# A nanobody interface on a Pseudomonadota transporter

The nanobody covers a mostly helical surface of a transporter from Pseudomonadota, where aromatic and aliphatic side chains lie among lysines and an arginine. The target sequence may represent only one domain of the protein. All structures and outcomes here come from computational prediction, and none has been tested experimentally.

Target: MSTPETPPPAPPASKPTQPRNPLHGVTLEAMVVGLADYFGWDELGQQIPIRCFQIDPSVGSSLKFLRKTPWAREKVESLYLFMLRDQRRNAQD

Starting nanobody: QVQLQESGGGLVQAGGSLRLSCAAAGRTLSNDDVGWFRQAPGKEREFVGTMNFRTGSTYYADSVKGRFIISRDNAKNTVYLQMNSLKPEDTAVYYCAAAILDSRKGDYEVYWGQGTQVTVSS

Folding the sequences together gives this model.
């Protein structure tokens, strides 16, 4: 059974205005790069003990894993939000 | 490319314990993440916990942390879920899944077991 191609969308209707998503516009790649820079791969793999962070970690391999594993992506998103909060607190000092 | 089979489900009273098994065939689980998931009627499939099979490192959903323990037996190519202090809210079909790098495609695939029913009576 083939999936039908998505037709092009009609002219845009009003979108729901939900501007309060703190991850709006943040790509998964940006989150992984940011977490790896902030924690380092070793600490990141301790915080989130998944294969892509513990075994030959890289941004590319992490994206491949996380695209298939939404439960791990949720953990990445949560840790990224924690990092942003921690950065703001440290900058205030 | 891998077949996963859960077993050990059944009926248990609240406060009781049960151990589920997830046996893998067709591939040795050496570097793979293996996780447990559950789905109650009318609800979405929910993450329970996962293990990196090589390192033994685990993490769990908050709702089961401290009550459920994932372990493995390398010789049997099997992952276990020890469920303690069971609550009626733990009633669900439990699935195991493995995230496996397919070296020919250069990408990950997630393989699911068939599920085993756990019913916790009050």
């Amino acid at each position: 059974m083939s999936t039908p191609e998505t037709p092009p969308p009609a002219p845009p209707a009003s979108k729901p205005t939900q501007p309060r998503n703190p991850l709006h516009g943040v790509t998964l790649e940006a989150m992984v790069v940011g977490l790896a820079d902030y924690f380092g791969w070793d600490e990141l793999g301790q915080q989130i003990p998944i294969r892509c962070f513990q075994i030959d970690p890289s941004v590319g391999s992490s994206l491949k894993f996380l695209r298939k594993t939404p439960w791990a992506r949720e953990k990445v998103e949560s840790l990224y939000l924690f990092m942003l909060r921690d950065q703001r607190r440290n900058a205030q000092d | 490319q891998v077949q996963l089979q859960e077993s050990g489900g059944g009926l248990v009273q609240a406060g009781g314990s049960l151990r589920l098994s997830c046996a893998a065939a067709g591939r040795t689980l050496s570097n793979d993440d293996v996780g447990w998931f559950r789905q109650a009627p009318g609800k979405e499939r929910e993450f329970v916990g996962t293990m990196n099979f090589r390192t033994g490192s685990t993490y769990y959903a908050d709702s089961v942390k401290g009550r459920f323990i994932i372990s493995r037996d390398n010789a049997k190519n099997t992952v276990y879920l020890q469920m303690n202090s069971l609550k009626p809210e733990d009633t669900a079909v439990y699935y195991c899944a493995a995230a496996i790098l397919d070296s020919r495609k250069g990408d990950y695939e997630v393989y699911w077991g068939q599920g085993t029913q756990v019913t916790v009576s009050s």

Residues are numbered sequentially along each chain, without an antibody numbering scheme. The binder's CDR1 and CDR2 face the target's P49, I50, R51, Q54 and I55. CDR3 lies along the target's K64, F65 and K68, while framework residues F37, F47 and W112 surround the target's W71. Each variant is made from the running best, initially the starting nanobody, and is compared with it.

## The basic patch and its borders

The first variant combines D33I in CDR1 with D107Q in CDR3, and predicted binding is greatly reduced. Binder D33 lies against the target's I50, R51 and F65 and hydrogen-bonds to the R51 backbone, while binder D107 forms a salt bridge with the target's K68. The variant cannot be placed reliably. Losing two acids beside basic residues is a plausible cause, though their effects cannot be separated.

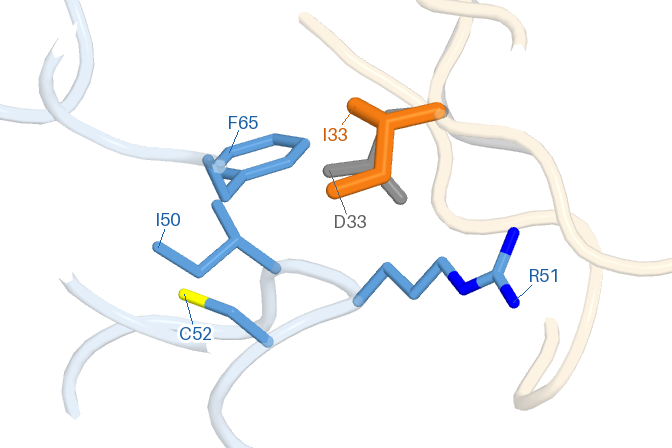
D33I overlaid on the earlier pose near target I50, R51 and F65, with the old side chain gray, the new one orange and target residues blue. Dashes in these pictures mark polar contacts in a single prediction; only those that persist from model to model count as bonds in the text.

T58I, in CDR2, is expected to hurt binding. The threonine only grazes the target's P49, and isoleucine finds no consistent partner. Binder N31 gains a backbone hydrogen bond to the target's R51, so the contacts do not readily explain the decline.

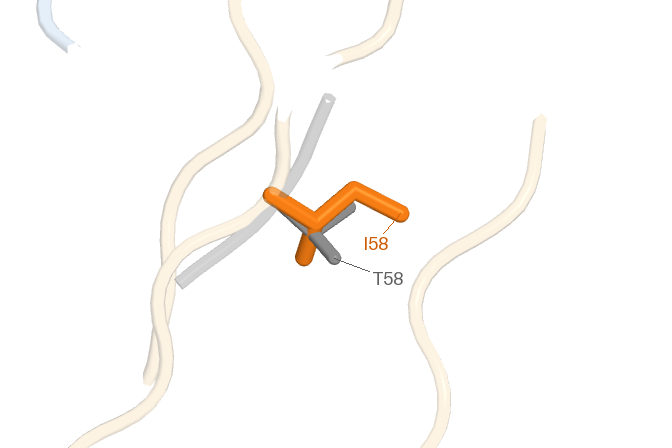
T58I, with the old binder overlaid on the new pose and no target residue close enough to draw.

With L101F in CDR3, the nanobody is predicted to bind more weakly. Leucine rests against the target's R51, whereas phenylalanine hardly reaches it, and binder N52 and T55 lose their hydrogen bonds to the target's Q54. The rigid ring may fit poorly enough to disturb CDR2.

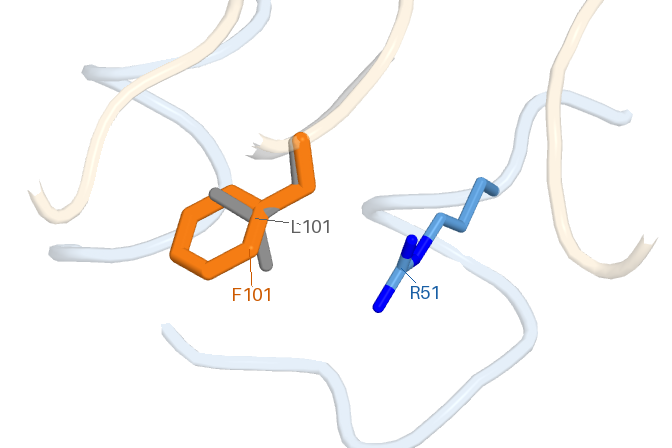
L101F beside target R51.

Pairing Y59D in CDR2 with D107N sharply reduces predicted binding. The mutations remove a ring that covers the target's P49, I50 and K75, along with the charge that pairs with its K68. No dependable binding arrangement emerges, and either loss could be responsible.

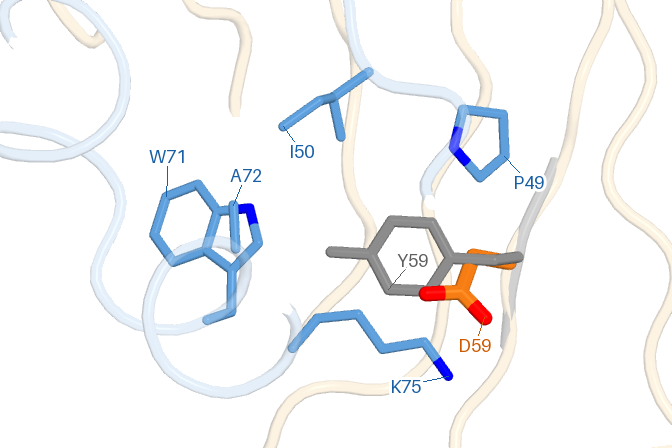
Y59D overlaid on the earlier pose near target P49, I50 and K75.

## Around the target's R51 and K68

Y108W, in CDR3 of the still unaltered nanobody, is expected to hurt binding severely. The tyrosine sits among the target's R51, K64, F65 and K68, hydrogen-bonding to R51 and, through its backbone, to K68. With tryptophan, the model finds no convincing complex. Aromatic character alone seems insufficient, perhaps because the site requires tyrosine's shape and hydroxyl.

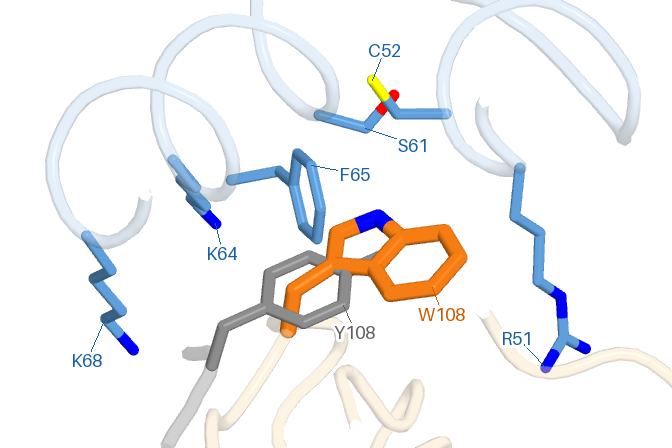
Y108W among target R51, K64, F65 and K68.

Predicted binding also falls steeply when T58I accompanies Y108N, and the binder's position becomes uncertain. Asparagine can form hydrogen bonds but lacks the reach and broad face of tyrosine. Since T58I is unfavorable alone, the whole decline cannot be assigned to position 108.

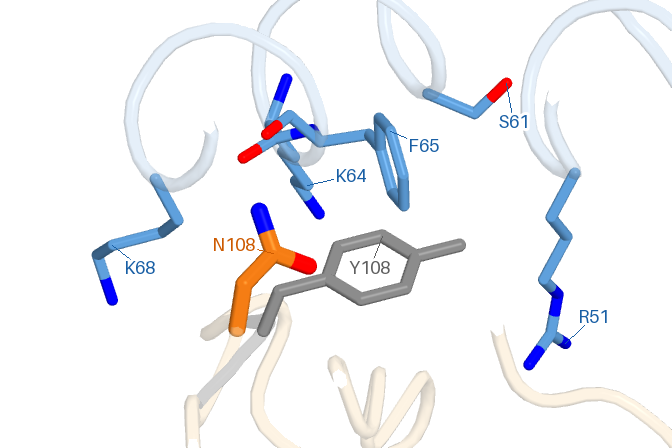
Y108N overlaid on the earlier pose near target R51, K64, F65 and K68.

The CDR2 mutation S57R reduces predicted binding. Arginine keeps the serine's contact with the target's P49, and binder N31 gains a backbone hydrogen bond to R51. However, binder D33 loses its packing against the target's R51, N52 its hydrogen bond to Q54, and R54 its contact with I55. A long, positive side chain may unsettle its neighbors on this already basic surface.

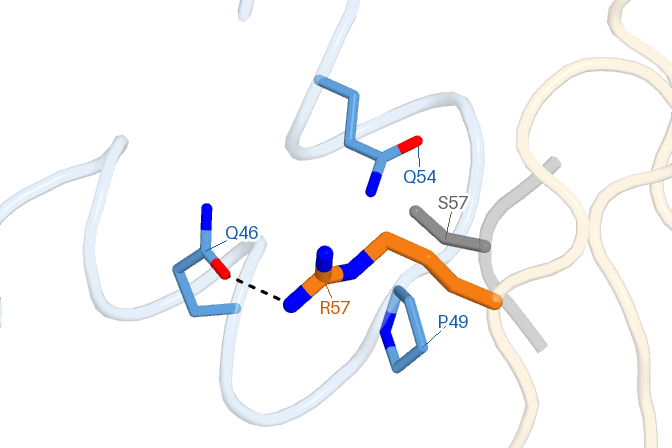
S57R near target Q46, P49 and Q54.

A variant carrying D33Y and D107E is predicted to bind far more weakly and has no well-defined placement. Glutamate retains the charge facing the target's K68 but lengthens the side chain, while tyrosine puts a large ring where a small acid meets the target's R51 backbone. Crowding is possible, although neither mutation is tested alone.

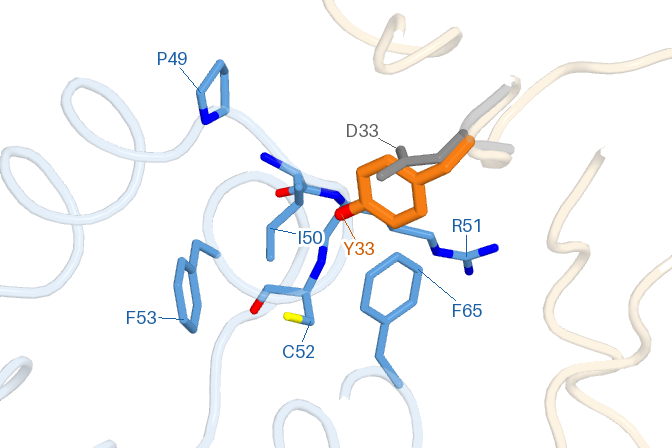
D33Y overlaid on the earlier pose near target I50, R51 and F65.

Combining D33Y with Y108E is expected to hurt greatly. Both original residues contact the target's R51 and F65, so this patch is altered from two sides, and no credible complex results. Any attraction between glutamate and the nearby basic residues appears unable to compensate.

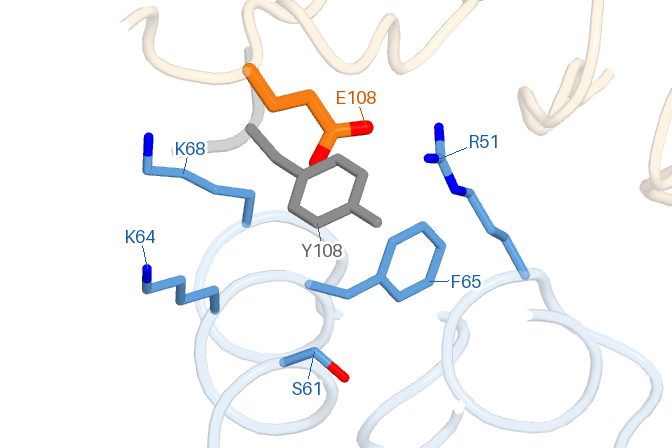
Y108E overlaid on the earlier pose near target R51, K64, F65 and K68.

For Y108L alone, predicted binding is much reduced and the docking is again unresolved. Leucine is hydrophobic but offers neither the ring nor the hydroxyl that tyrosine presents to the target's R51. Together with the tryptophan result, this suggests a need for both close fit and hydrogen bonding. The starting nanobody remains the running best.

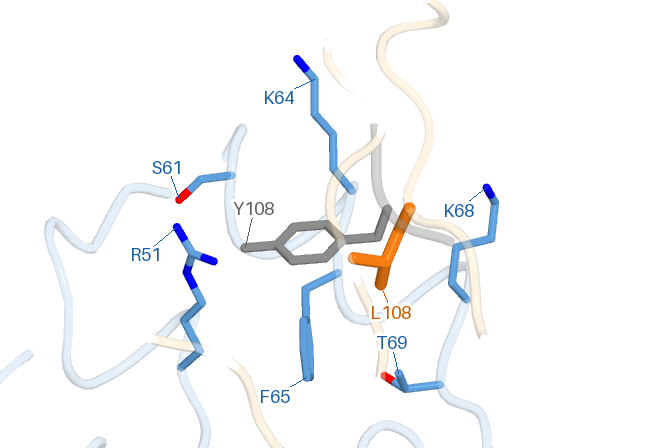
Y108L overlaid on the earlier pose near target R51, F65 and K68.

## The flanks of the site

Y59W improves predicted binding. Tryptophan preserves the tyrosine's contacts with the target's P49, I50 and K75 and extends to its W71 and A72. The broader ring probably buries more nonpolar surface, outweighing the loss of the hydrogen bond between binder N52 and the target's Q54. This variant becomes the running best.

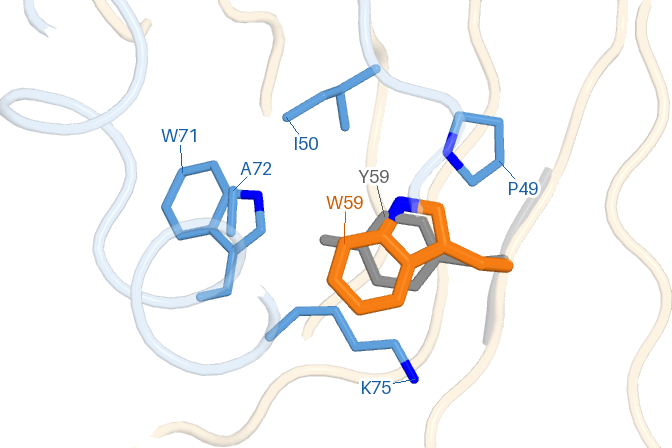
Y59W among target P49, I50, W71, A72 and K75.

Adding N31D in CDR1 is expected to help. In the running best, asparagine touches the target's R51 and I55. Aspartate keeps both contacts and adds a salt bridge and a backbone hydrogen bond to R51, consistent with a benefit from complementary charge at almost the same size. Binder T55 now packs against the target's Q54 and S57 hydrogen-bonds to it, while L101 loses contact with R51. N31D is carried forward with Y59W.

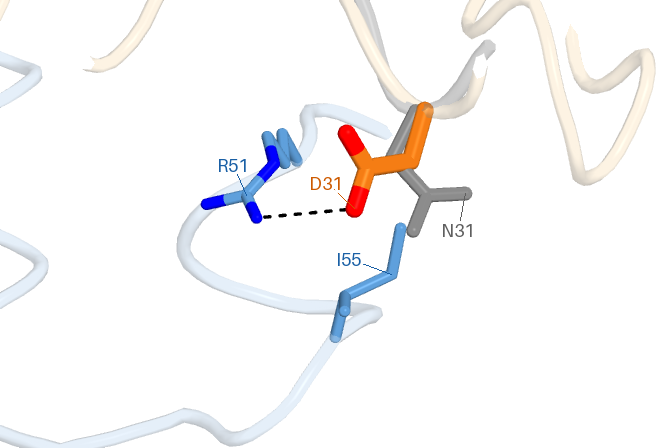
N31D beside target R51 and I55.

With N52V in CDR2 and A99P in CDR3, the nanobody is predicted to bind more tightly. N52 has only glancing contacts by this stage, whereas valine nestles against the target's P49, I50 and R51. Proline keeps alanine's contact with the target's F65, adds T69 and may stiffen the loop. Binder D31 loses its salt bridge and packing with R51, and T55 its packing against Q54. Closer nonpolar fit may outweigh these losses, but neither mutation can be credited alone. Both join the running best.

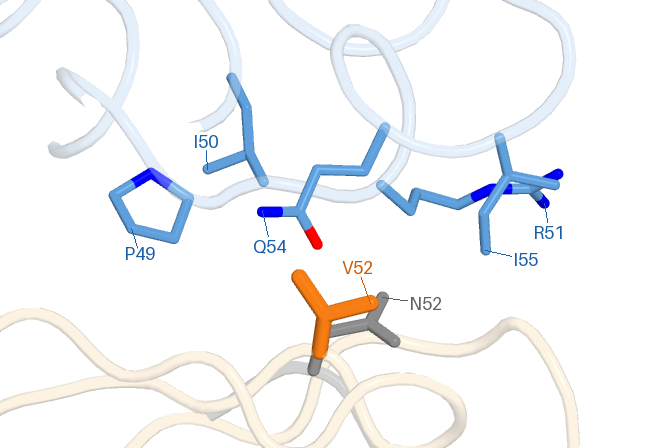
N52V near target P49, I50 and R51.

## CDR2 along the target's P49 to I55

R54F with T55N greatly reduces predicted binding. Position 54 trades the target's I55 for Q54, while position 55 gives up its hydrogen bond to Q54 and lies against P49. The binder shifts, bringing its F53 onto the target's R51 and Q54 and its R27 near the like-charged R51. Binder D31, D33 and V52 lose packing against the target's I55, F65 and R51, respectively. The cost seems to be spread across the interface.

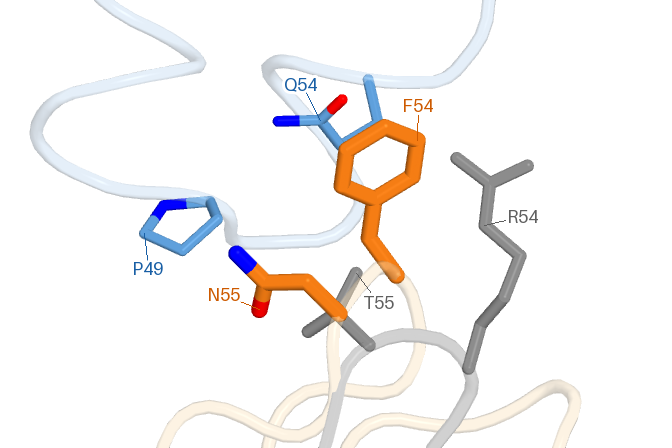
R54F and T55N near target P49 and Q54, with the old binder overlaid on the new pose.

R54W by itself is also expected to hurt considerably. Arginine lies along the target's I55, which tryptophan merely brushes. Binder V52 loses the target's R51, and W59 loses W71 and A72 while regaining a lapsed contact with I50. A flexible chain may suit this edge better than a rigid ring.

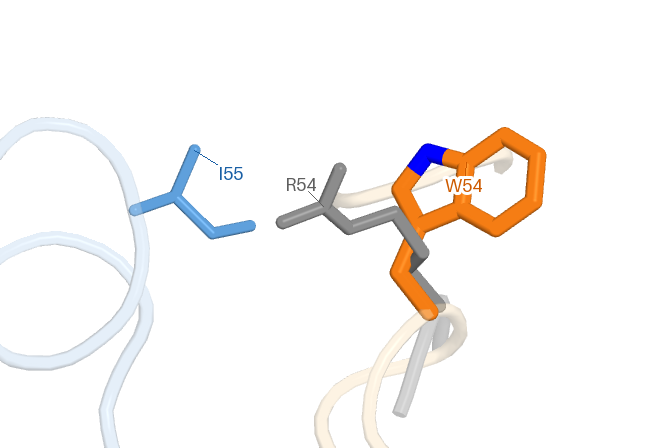
R54W beside target I55, with the old binder overlaid on the new pose.

V52Y leaves predicted binding far weaker. Tyrosine retains the target's P49 and I50 but loses R51, and the binder moves. Again its F53 meets the target's R51 and Q54, and its R27 approaches R51. Packing is lost between binder D33 and R51, and between both D31 and R54 and the target's I55. The ring is probably too large for the space valine fills.

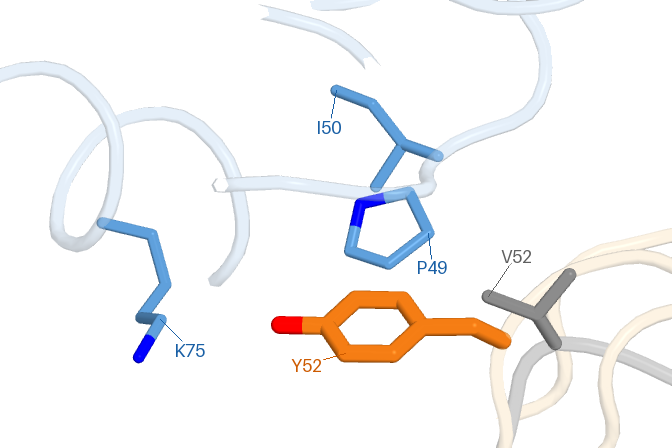
V52Y near target P49, I50 and K75, with the old binder overlaid on the new pose.

## The resulting interface

The best design overall carries N31D, N52V, Y59W and A99P. Its predicted binding is greatly improved over the starting nanobody, and its interface is modelled with confidence.

Final nanobody: QVQLQESGGGLVQAGGSLRLSCAAAGRTLSDDDVGWFRQAPGKEREFVGTMVFRTGSTWYADSVKGRFIISRDNAKNTVYLQMNSLKPEDTAVYYCAAPILDSRKGDYEVYWGQGTQVTVSS

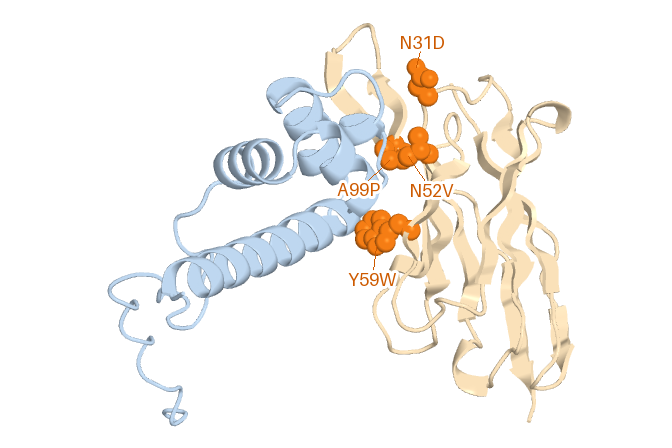
The final complex, with the target pale blue, the binder pale orange and the side chains that differ from the start as orange spheres.

At the center, the predictions favor tyrosine at binder position 108, fitted among the target's R51, K64, F65 and K68. They support short acids at binder positions 31, 33 and 107 facing the target's R51 and K68, although D33 and D107 are only changed in combinations and the D31 salt bridge does not persist.

Around this center, they favor a broad tryptophan at binder position 59 and, as a pair, compact valine and proline at 52 and 99. The final model retains binder R54 against the target's I55, the small polar T55 and S57 bonded to its Q54, and the framework aromatics around its W71. The predictions argue against replacing Y108, removing the acids, or placing rings at binder positions 52, 54 or 101, arginine at 57 or isoleucine at 58. Added bulk appears useful only where it reaches more target surface while leaving the central contacts in place.